Researcher: The target is a phage integrase N-terminal SAM-like domain-containing protein from Bacillaceae.

Target sequence: MTDEEAFKKFERDCLLRNLRPATIKYYRHELAATKNCLLEIGIDKEVVELDQEDIESLILFLKDKIKVVSINTRLRAIKSFFNYLEKNKLLYSKNPTRNIRQLRDRQ

Starting nanobody, numbered sequentially along the chain: EVQLVESGGGLVQPGGSLRLSCAASGGTFSTSIMGWFRQAPGKEREFVAAIRTSSGNTAYADSVKGRFTISADNSKNTAYLQMNSLKPEDTAVYYCAKSERGRFSDWGQGTLVTVSS

The two are predicted to dock like this:
């Protein structure tokens, strides 16, 4: 399944759950940004194909580019997307976000 | 062995255009990510643009969005960077790169682009 197909299914699910338009726009924006970051890093995978190591590489890359709060905002969208795929039996492998924690915004 | 050869660099006035080419040999072009990076004197190499050759999906650095267009021709194993509305700050050596196994691992020698009056 391609990202285009998976993102459409996820967005349709959000609509069926009557999520606010701003929430749907947030998901769309953050998933598109994730896809762009994979290209910038050179990870030749669709978002739906990511494993835990890929997510960790994405986090390390983003730490040099954006603030921790923005990284956590993106991770939340990625987690919601993968949780949707897992719940609907659309994942062929383990959910890569299960052991990924939000970053601490300092200490 | 993967080899990448850039061409099309040169001297151009501000507002002008150039088209860079990157001919790839070895490896598999049609299922890869091709990218362009640049390095100005005294600066770190920075990302410019990338394309997934199988889907045509692209990404651009904010500084070049709307001015640069990356493309690929799978029949010629060649990636292109169309650079329009060039500015002095675009002056750099431009490097073609190819990603295999999830990292940009293959790099060209670079081609110099100078934007000056």
């Amino acid at each position: 399944m391609t990202d285009e197909e998976a993102f459409k299914k996820f967005e349709r699910d959000c609509l069926l759950r009557n999520l606010r338009p701003a929430t749907i726009k947030y998901y769309r924006h953050e998933l598109a940004a994730t896809k762009n970051c994979l290209l910038e890093i050179g990870i030749d995978k669709e978002v739906v194909e990511l494993d835990q190591e890929d997510i960790e590489s994405l986090i390390l890359f983003l730490k040099d580019k954006i603030k921790v709060v923005s990284i956590n905002t993106r991770l939340r969208a990625i987690k919601s997307f993968f949780n949707y795929l897992e719940k609907n039996k659309l994942l062929y492998s383990k959910n890569p976000t299960r052991n990924i924690r939000q970053l601490r915004d300092r200490q | 062995e993967v080899q990448l050869v850039e061409s099309g660099g040169g001297l151009v006035q501000p507002g002008g255009s150039l088209r860079l080419s990157c001919a790839a040999s070895g490896g598999t072009f049609s299922t890869s990510i091709m990218g362009w990076f640049r390095q100005a004197p005294g600066k770190e190499r920075e990302f410019v643009a990338a394309i997934r050759t199988s889907s045509g999906n692209t990404a651009y650095a904010d500084s070049v969005k709307g001015r640069f267009t990356i493309s690929a021709d799978n029949s010629k194993n060649t990636a292109y960077l169309q650079m329009n509305s060039l500015k002095p700050e675009d002056t750099a050596v431009y490097y073609c790169a190819k990603s295999e196994r999830g990292r940009f691992s293959d790099w060209g020698q670079g081609t110099l682009v100078t934007v000056s009056s």

Modeller: Every structure here is modelled, and every statement about binding is a prediction drawn from the modelled interface, not a measurement.

Researcher: What does A59→D do in the binder's CDR2?

Modeller: It ranks far worse than the starting design. Alanine rests against the target's N36 and L39, whereas the aspartate variant has no reliable pose. A larger, charged group may fit poorly against that leucine. The starting design remains the current lead.

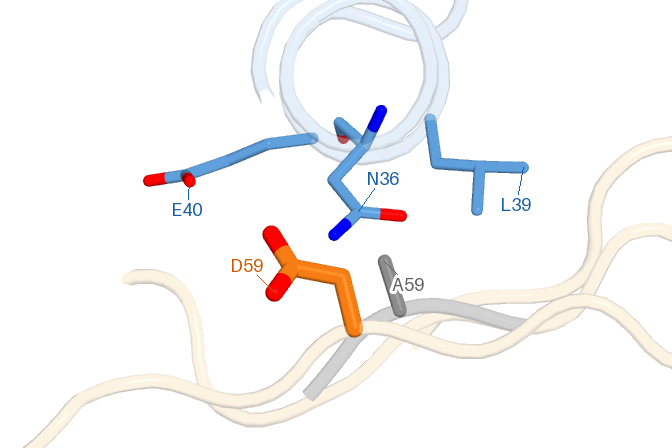
A59→D beside target N36, L39 and E40, with the old side chain gray, the new one orange and the target's residues blue. The close-ups each come from a single predicted structure, whose polar contacts are dashed; the text follows the consensus of the predictions, so the two can differ.

Researcher: And N57→Y, in the same loop?

Modeller: Predicted affinity increases sharply. Asparagine only grazes the target's K35 and L39, while tyrosine lies against both and hydrogen-bonds to N36. The ring probably supplies the reach and broad surface needed to cover the leucine and the lysine's carbon chain on this helix. This variant becomes the current lead.

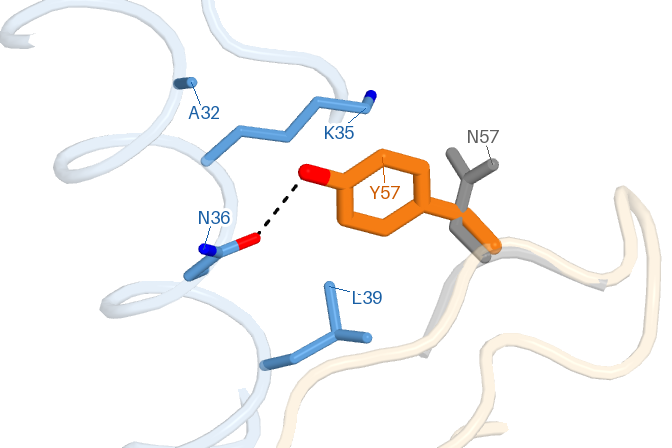
N57→Y with target A32, K35, N36 and L39.

Researcher: How about I33→K/R103→Y, in CDR1 and CDR3?

Modeller: The pair is strongly disfavored by the calculation and is dropped. In the current lead, I33 sits against the target's L39, G42 and D44, and R103 brushes I41 and G42. The variant has no dependable pose, so whether lysine could pair with D44 stays unknown, and neither swap can be blamed alone.

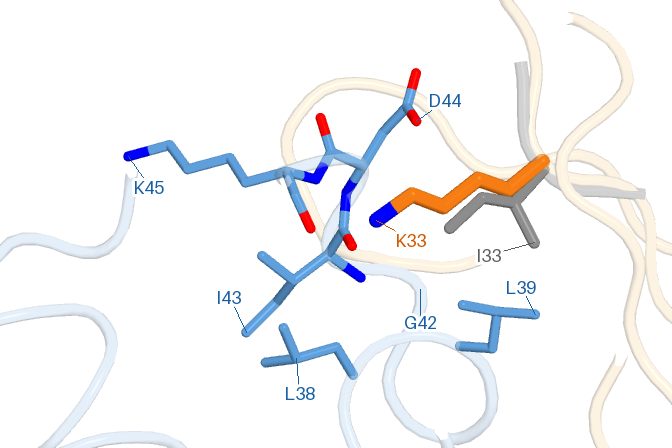
I33→K near target L39, G42 and D44, with the variant laid onto the earlier design's pose.

Researcher: What happens with A59→F?

Modeller: It is predicted to bind far worse, so alanine stays. No convincing pose emerges to replace alanine's fit against the target's N36 and L39. Since a hydrophobic ring fares poorly here, as aspartate does, limited room is a likelier explanation than charge alone.

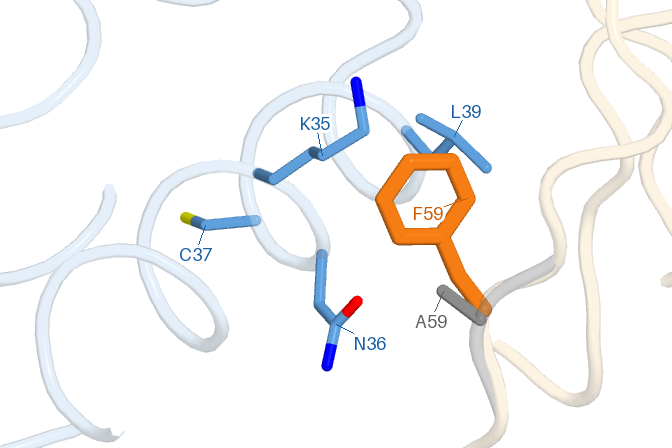
A59→F near target K35, N36, C37 and L39, with the variant laid onto the earlier design's pose.

Researcher: What about F104→Y in CDR3?

Modeller: That outperforms the current lead in silico and takes its place. The ring still covers the target's I41 and G42, and the residue gains a hydrogen bond to the backbone of L39. Backbone carbonyls near the end of a helix often have room for a donor, which may be why the added hydroxyl helps.

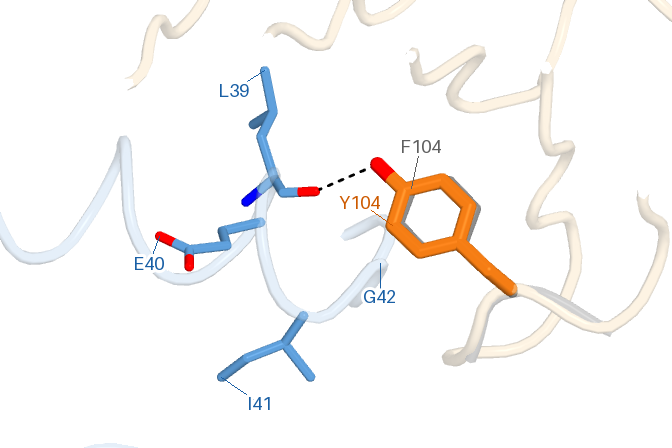
F104→Y with target L39, E40, I41 and G42.

Researcher: How does I33→Y fare?

Modeller: Predicted affinity decreases steeply, and isoleucine is kept. In the current lead it touches the target's G42 and D44. Tyrosine adds L39 and I43, and hydrogen-bonds to the backbone of I43 and K45. However, the binder's R52 loses its own bond to the K45 backbone. The bulky ring may disturb its neighbor, so a residue can gain contacts while the design as a whole suffers.

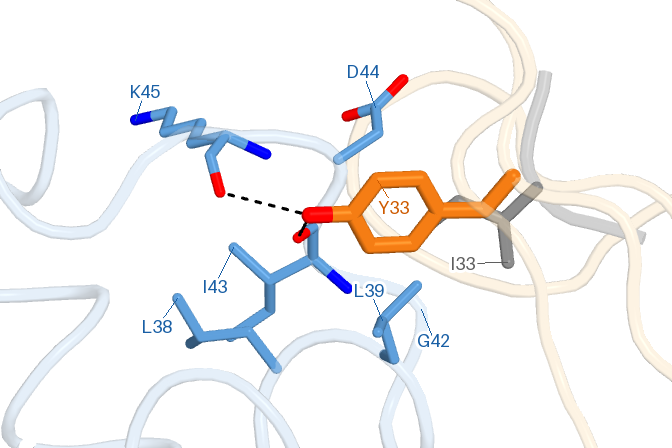
I33→Y with target L39, G42, I43, D44 and K45.

Researcher: And S99→Y in CDR3?

Modeller: It underperforms badly in silico and is set aside. Serine nestles against the target's G42 and hydrogen-bonds to its backbone, but with tyrosine the complex cannot be placed with confidence. Glycine lets a partner approach closely, and a large ring probably cannot take the place of a small hydroxyl group there.

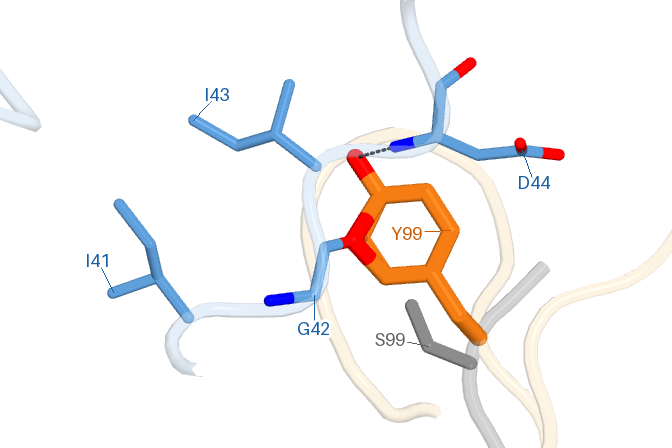
S99→Y with target I41, G42, I43 and D44.

Researcher: What does Y104→P give?

Modeller: A variant that ranks far worse, with no trustworthy pose, so tyrosine stays. Proline has neither the aromatic face that covers the target's I41 and G42 nor a donor for the L39 backbone. It also restricts the binder's own backbone, which could reshape CDR3.

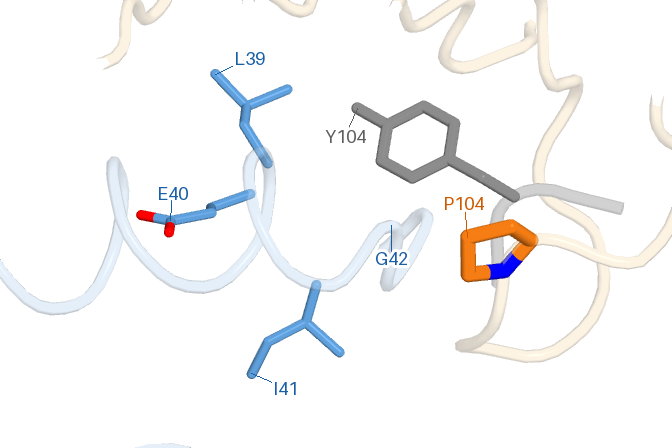
Y104→P with target L39, E40, I41 and G42.

Researcher: What about T58→H in CDR2?

Modeller: Predicted affinity is about the same, and the current lead stands. Threonine and histidine both just skim the target's N36 and L39. Although it lies between two interface residues, this side chain seems to contribute little.

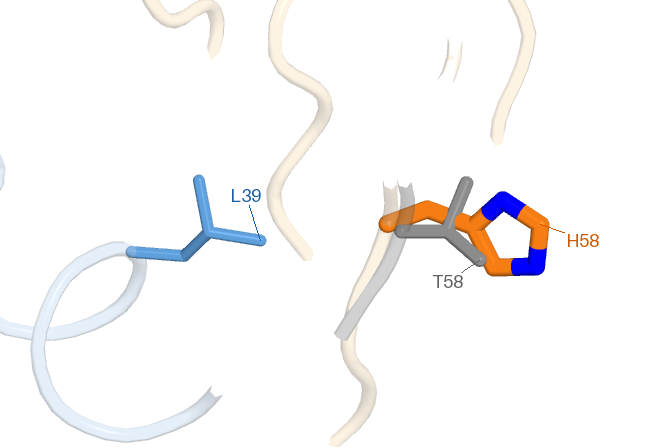
T58→H near target L39.

Researcher: And S32→V/I33→M together in CDR1?

Modeller: That variant is predicted to bind much worse and is not kept. Serine has no lasting contact with the target, and valine only brushes D44. At binder position 33, methionine keeps D44 but trades G42 for L39. Losing the fit against G42 may matter, but these small shifts do not clearly explain so large a drop, and the two swaps cannot be separated.

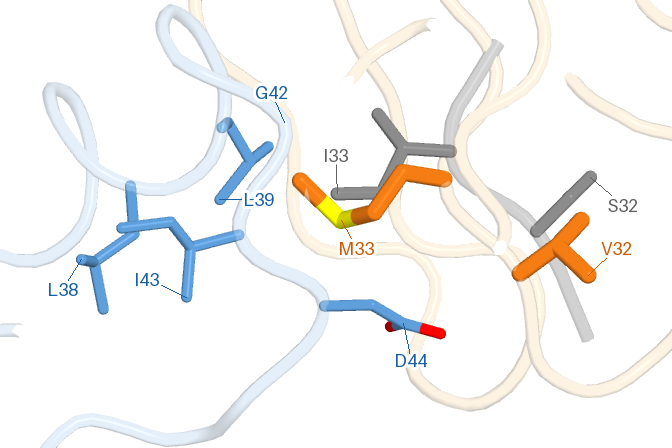
S32→V/I33→M with target L39, G42, I43 and D44.

Researcher: How does A59→E compare?

Modeller: The calculation strongly disfavors it, so alanine remains. Glutamate keeps the contacts with the target's N36 and L39 and adds a hydrogen bond to N36, but brings its negative charge close to E40. Repulsion may contribute, though it cannot account for phenylalanine. Taken together, the swaps at this position suggest a need for a small side chain.

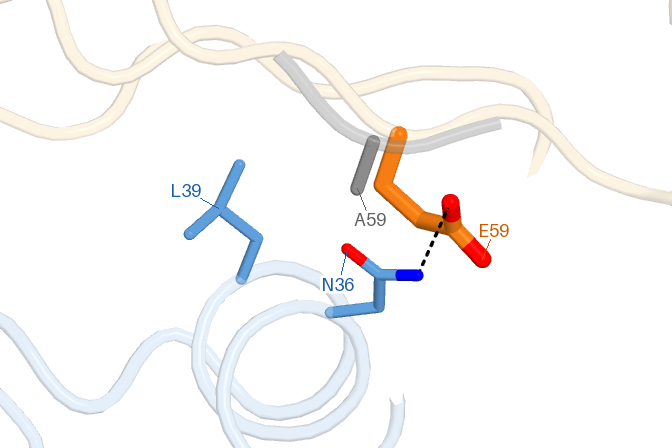
A59→E with target N36 and L39.

Researcher: What happens with T58→G?

Modeller: It ranks about level with the current lead, which keeps its threonine. The faint contact with the target's N36 and L39 persists even without a side chain. With histidine also neutral, this position looks tolerant of different sizes.

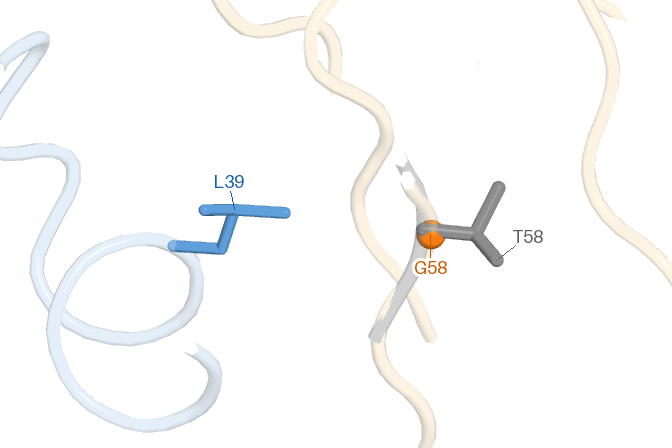
T58→G near target L39.

Researcher: And I33→D?

Modeller: It performs about equally in silico, so isoleucine is retained. Aspartate still touches the target's D44 but leaves G42. Elsewhere in the binder, R52 gains a hydrogen bond to the target's I43 backbone while S99 loses its bond to G42, and these may offset each other. An acid beside D44 might be expected to hurt, so its tolerance suggests that compactness matters more than hydrophobicity here. The poorly ranked variants at this position all carry longer side chains, though only tyrosine appears as a lone swap.

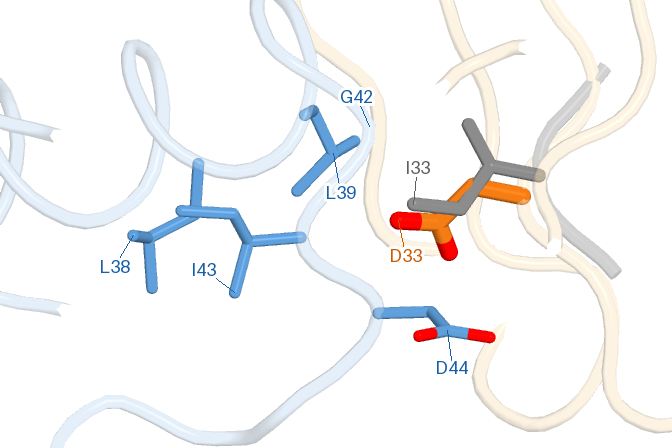
I33→D with target L39, G42, I43 and D44.

Researcher: What does E100→Q do in CDR3?

Modeller: Predicted affinity hardly moves, and the swap is not adopted. Glutamate only grazes the target's D44, while glutamine makes no persistent contact, and the binder's R103 loses its backbone bond to G42. Removing a negative charge this peripheral seems to offer no net benefit.

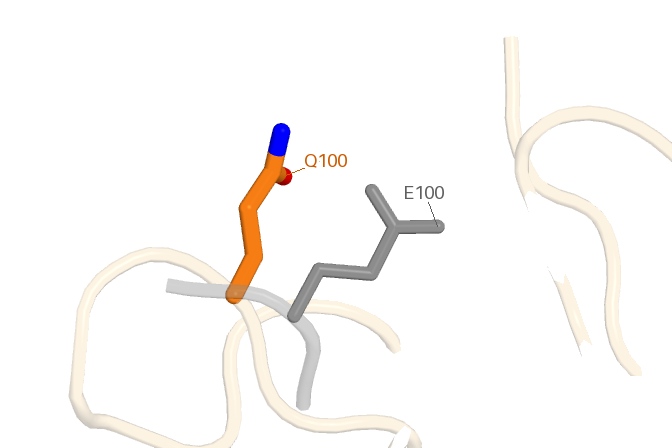
E100→Q, with no target residue close enough to be drawn.

Researcher: How about Y57→W/G102→R, in CDR2 and CDR3?

Modeller: The pair is favored by the calculation and becomes the current lead. Tryptophan preserves tyrosine's contacts with the target's K35 and L39 and the hydrogen bond to N36, and extends to A32. Glycine only skims the target from I41 to D44, whereas arginine reaches an acidic patch, lying against E53 and forming salt bridges with D51, E53 and D54, despite the nearby positive charge of K45. The binder's R101 also gains a backbone-to-backbone hydrogen bond with target D44. Wider helix coverage and charge pairing are both plausible contributors, but neither swap is isolated.

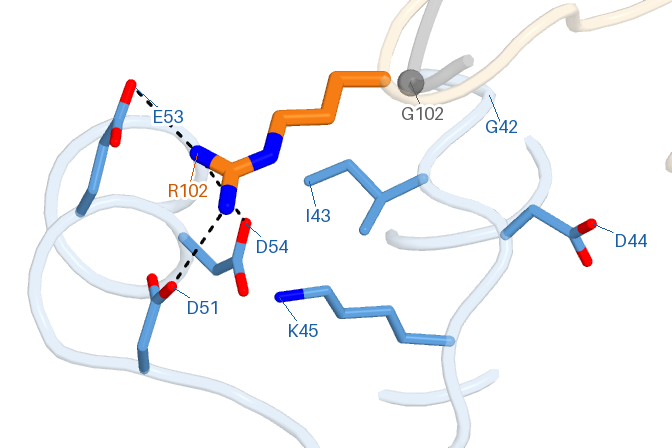
G102→R with target D44, K45, D51, E53 and D54.

Researcher: And A50→R/T58→V in CDR2?

Modeller: It ranks far worse, and the current lead is unchanged. A50 rests on the target's L39 and T58 lightly touches N36 and L39, while the variant yields no reliable pose. Given the tolerance seen at position 58, a long, charged arginine against the leucine is the likelier cause, although that remains an inference.

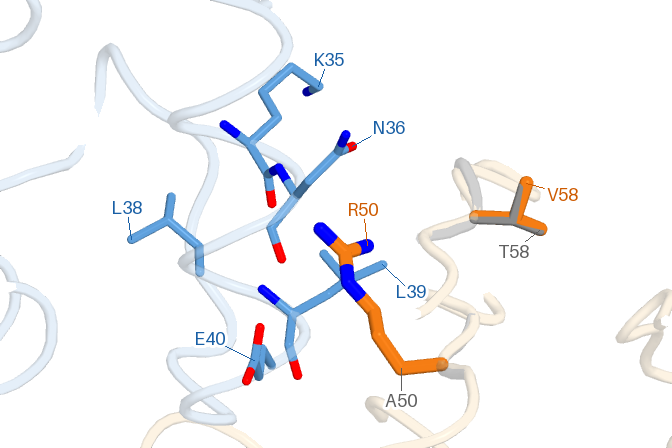
A50→R/T58→V near target K35, N36, L39 and E40, with the variant laid onto the earlier design's pose.

Researcher: Which design comes out best overall?

Modeller: The one carrying N57→W/G102→R/F104→Y relative to the start. It is predicted to bind far better than the starting nanobody, and its modelled interface is confident.

Final sequence: EVQLVESGGGLVQPGGSLRLSCAASGGTFSTSIMGWFRQAPGKEREFVAAIRTSSGWTAYADSVKGRFTISADNSKNTAYLQMNSLKPEDTAVYYCAKSERRRYSDWGQGTLVTVSS

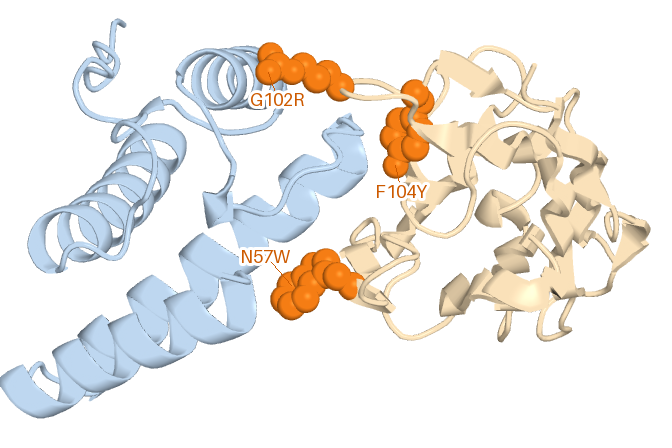
The whole final complex, with the target pale blue, the binder pale orange and the side chains that differ from the start as orange spheres.

Researcher: So what does this target want from a binder?

Modeller: The predictions favor a close fit around the target's L39 helix and the loop from G42 to K45. On the binder, that means aromatic residues able to hydrogen-bond at positions 57 and 104, a small alanine at 59 and probably at 50, a compact residue at 33, and a small donor such as serine at 99. In the modelled complex, framework F47 rests on the target's E40, R52 pairs with D44 and bonds to the K45 backbone, and the backbones of R101 and R103 hold the target's loop. Arginine at binder position 102 suits the acidic patch of D51, E53 and D54, though its benefit is seen only alongside W57.

Binder positions 58 and 100 appear to matter little. The calculations argue against bulk at 33 and 99, large or acidic side chains at 59, proline at 104 and probably arginine at 50. They favor larger side chains where the target leaves room, and small ones where the fit is already close.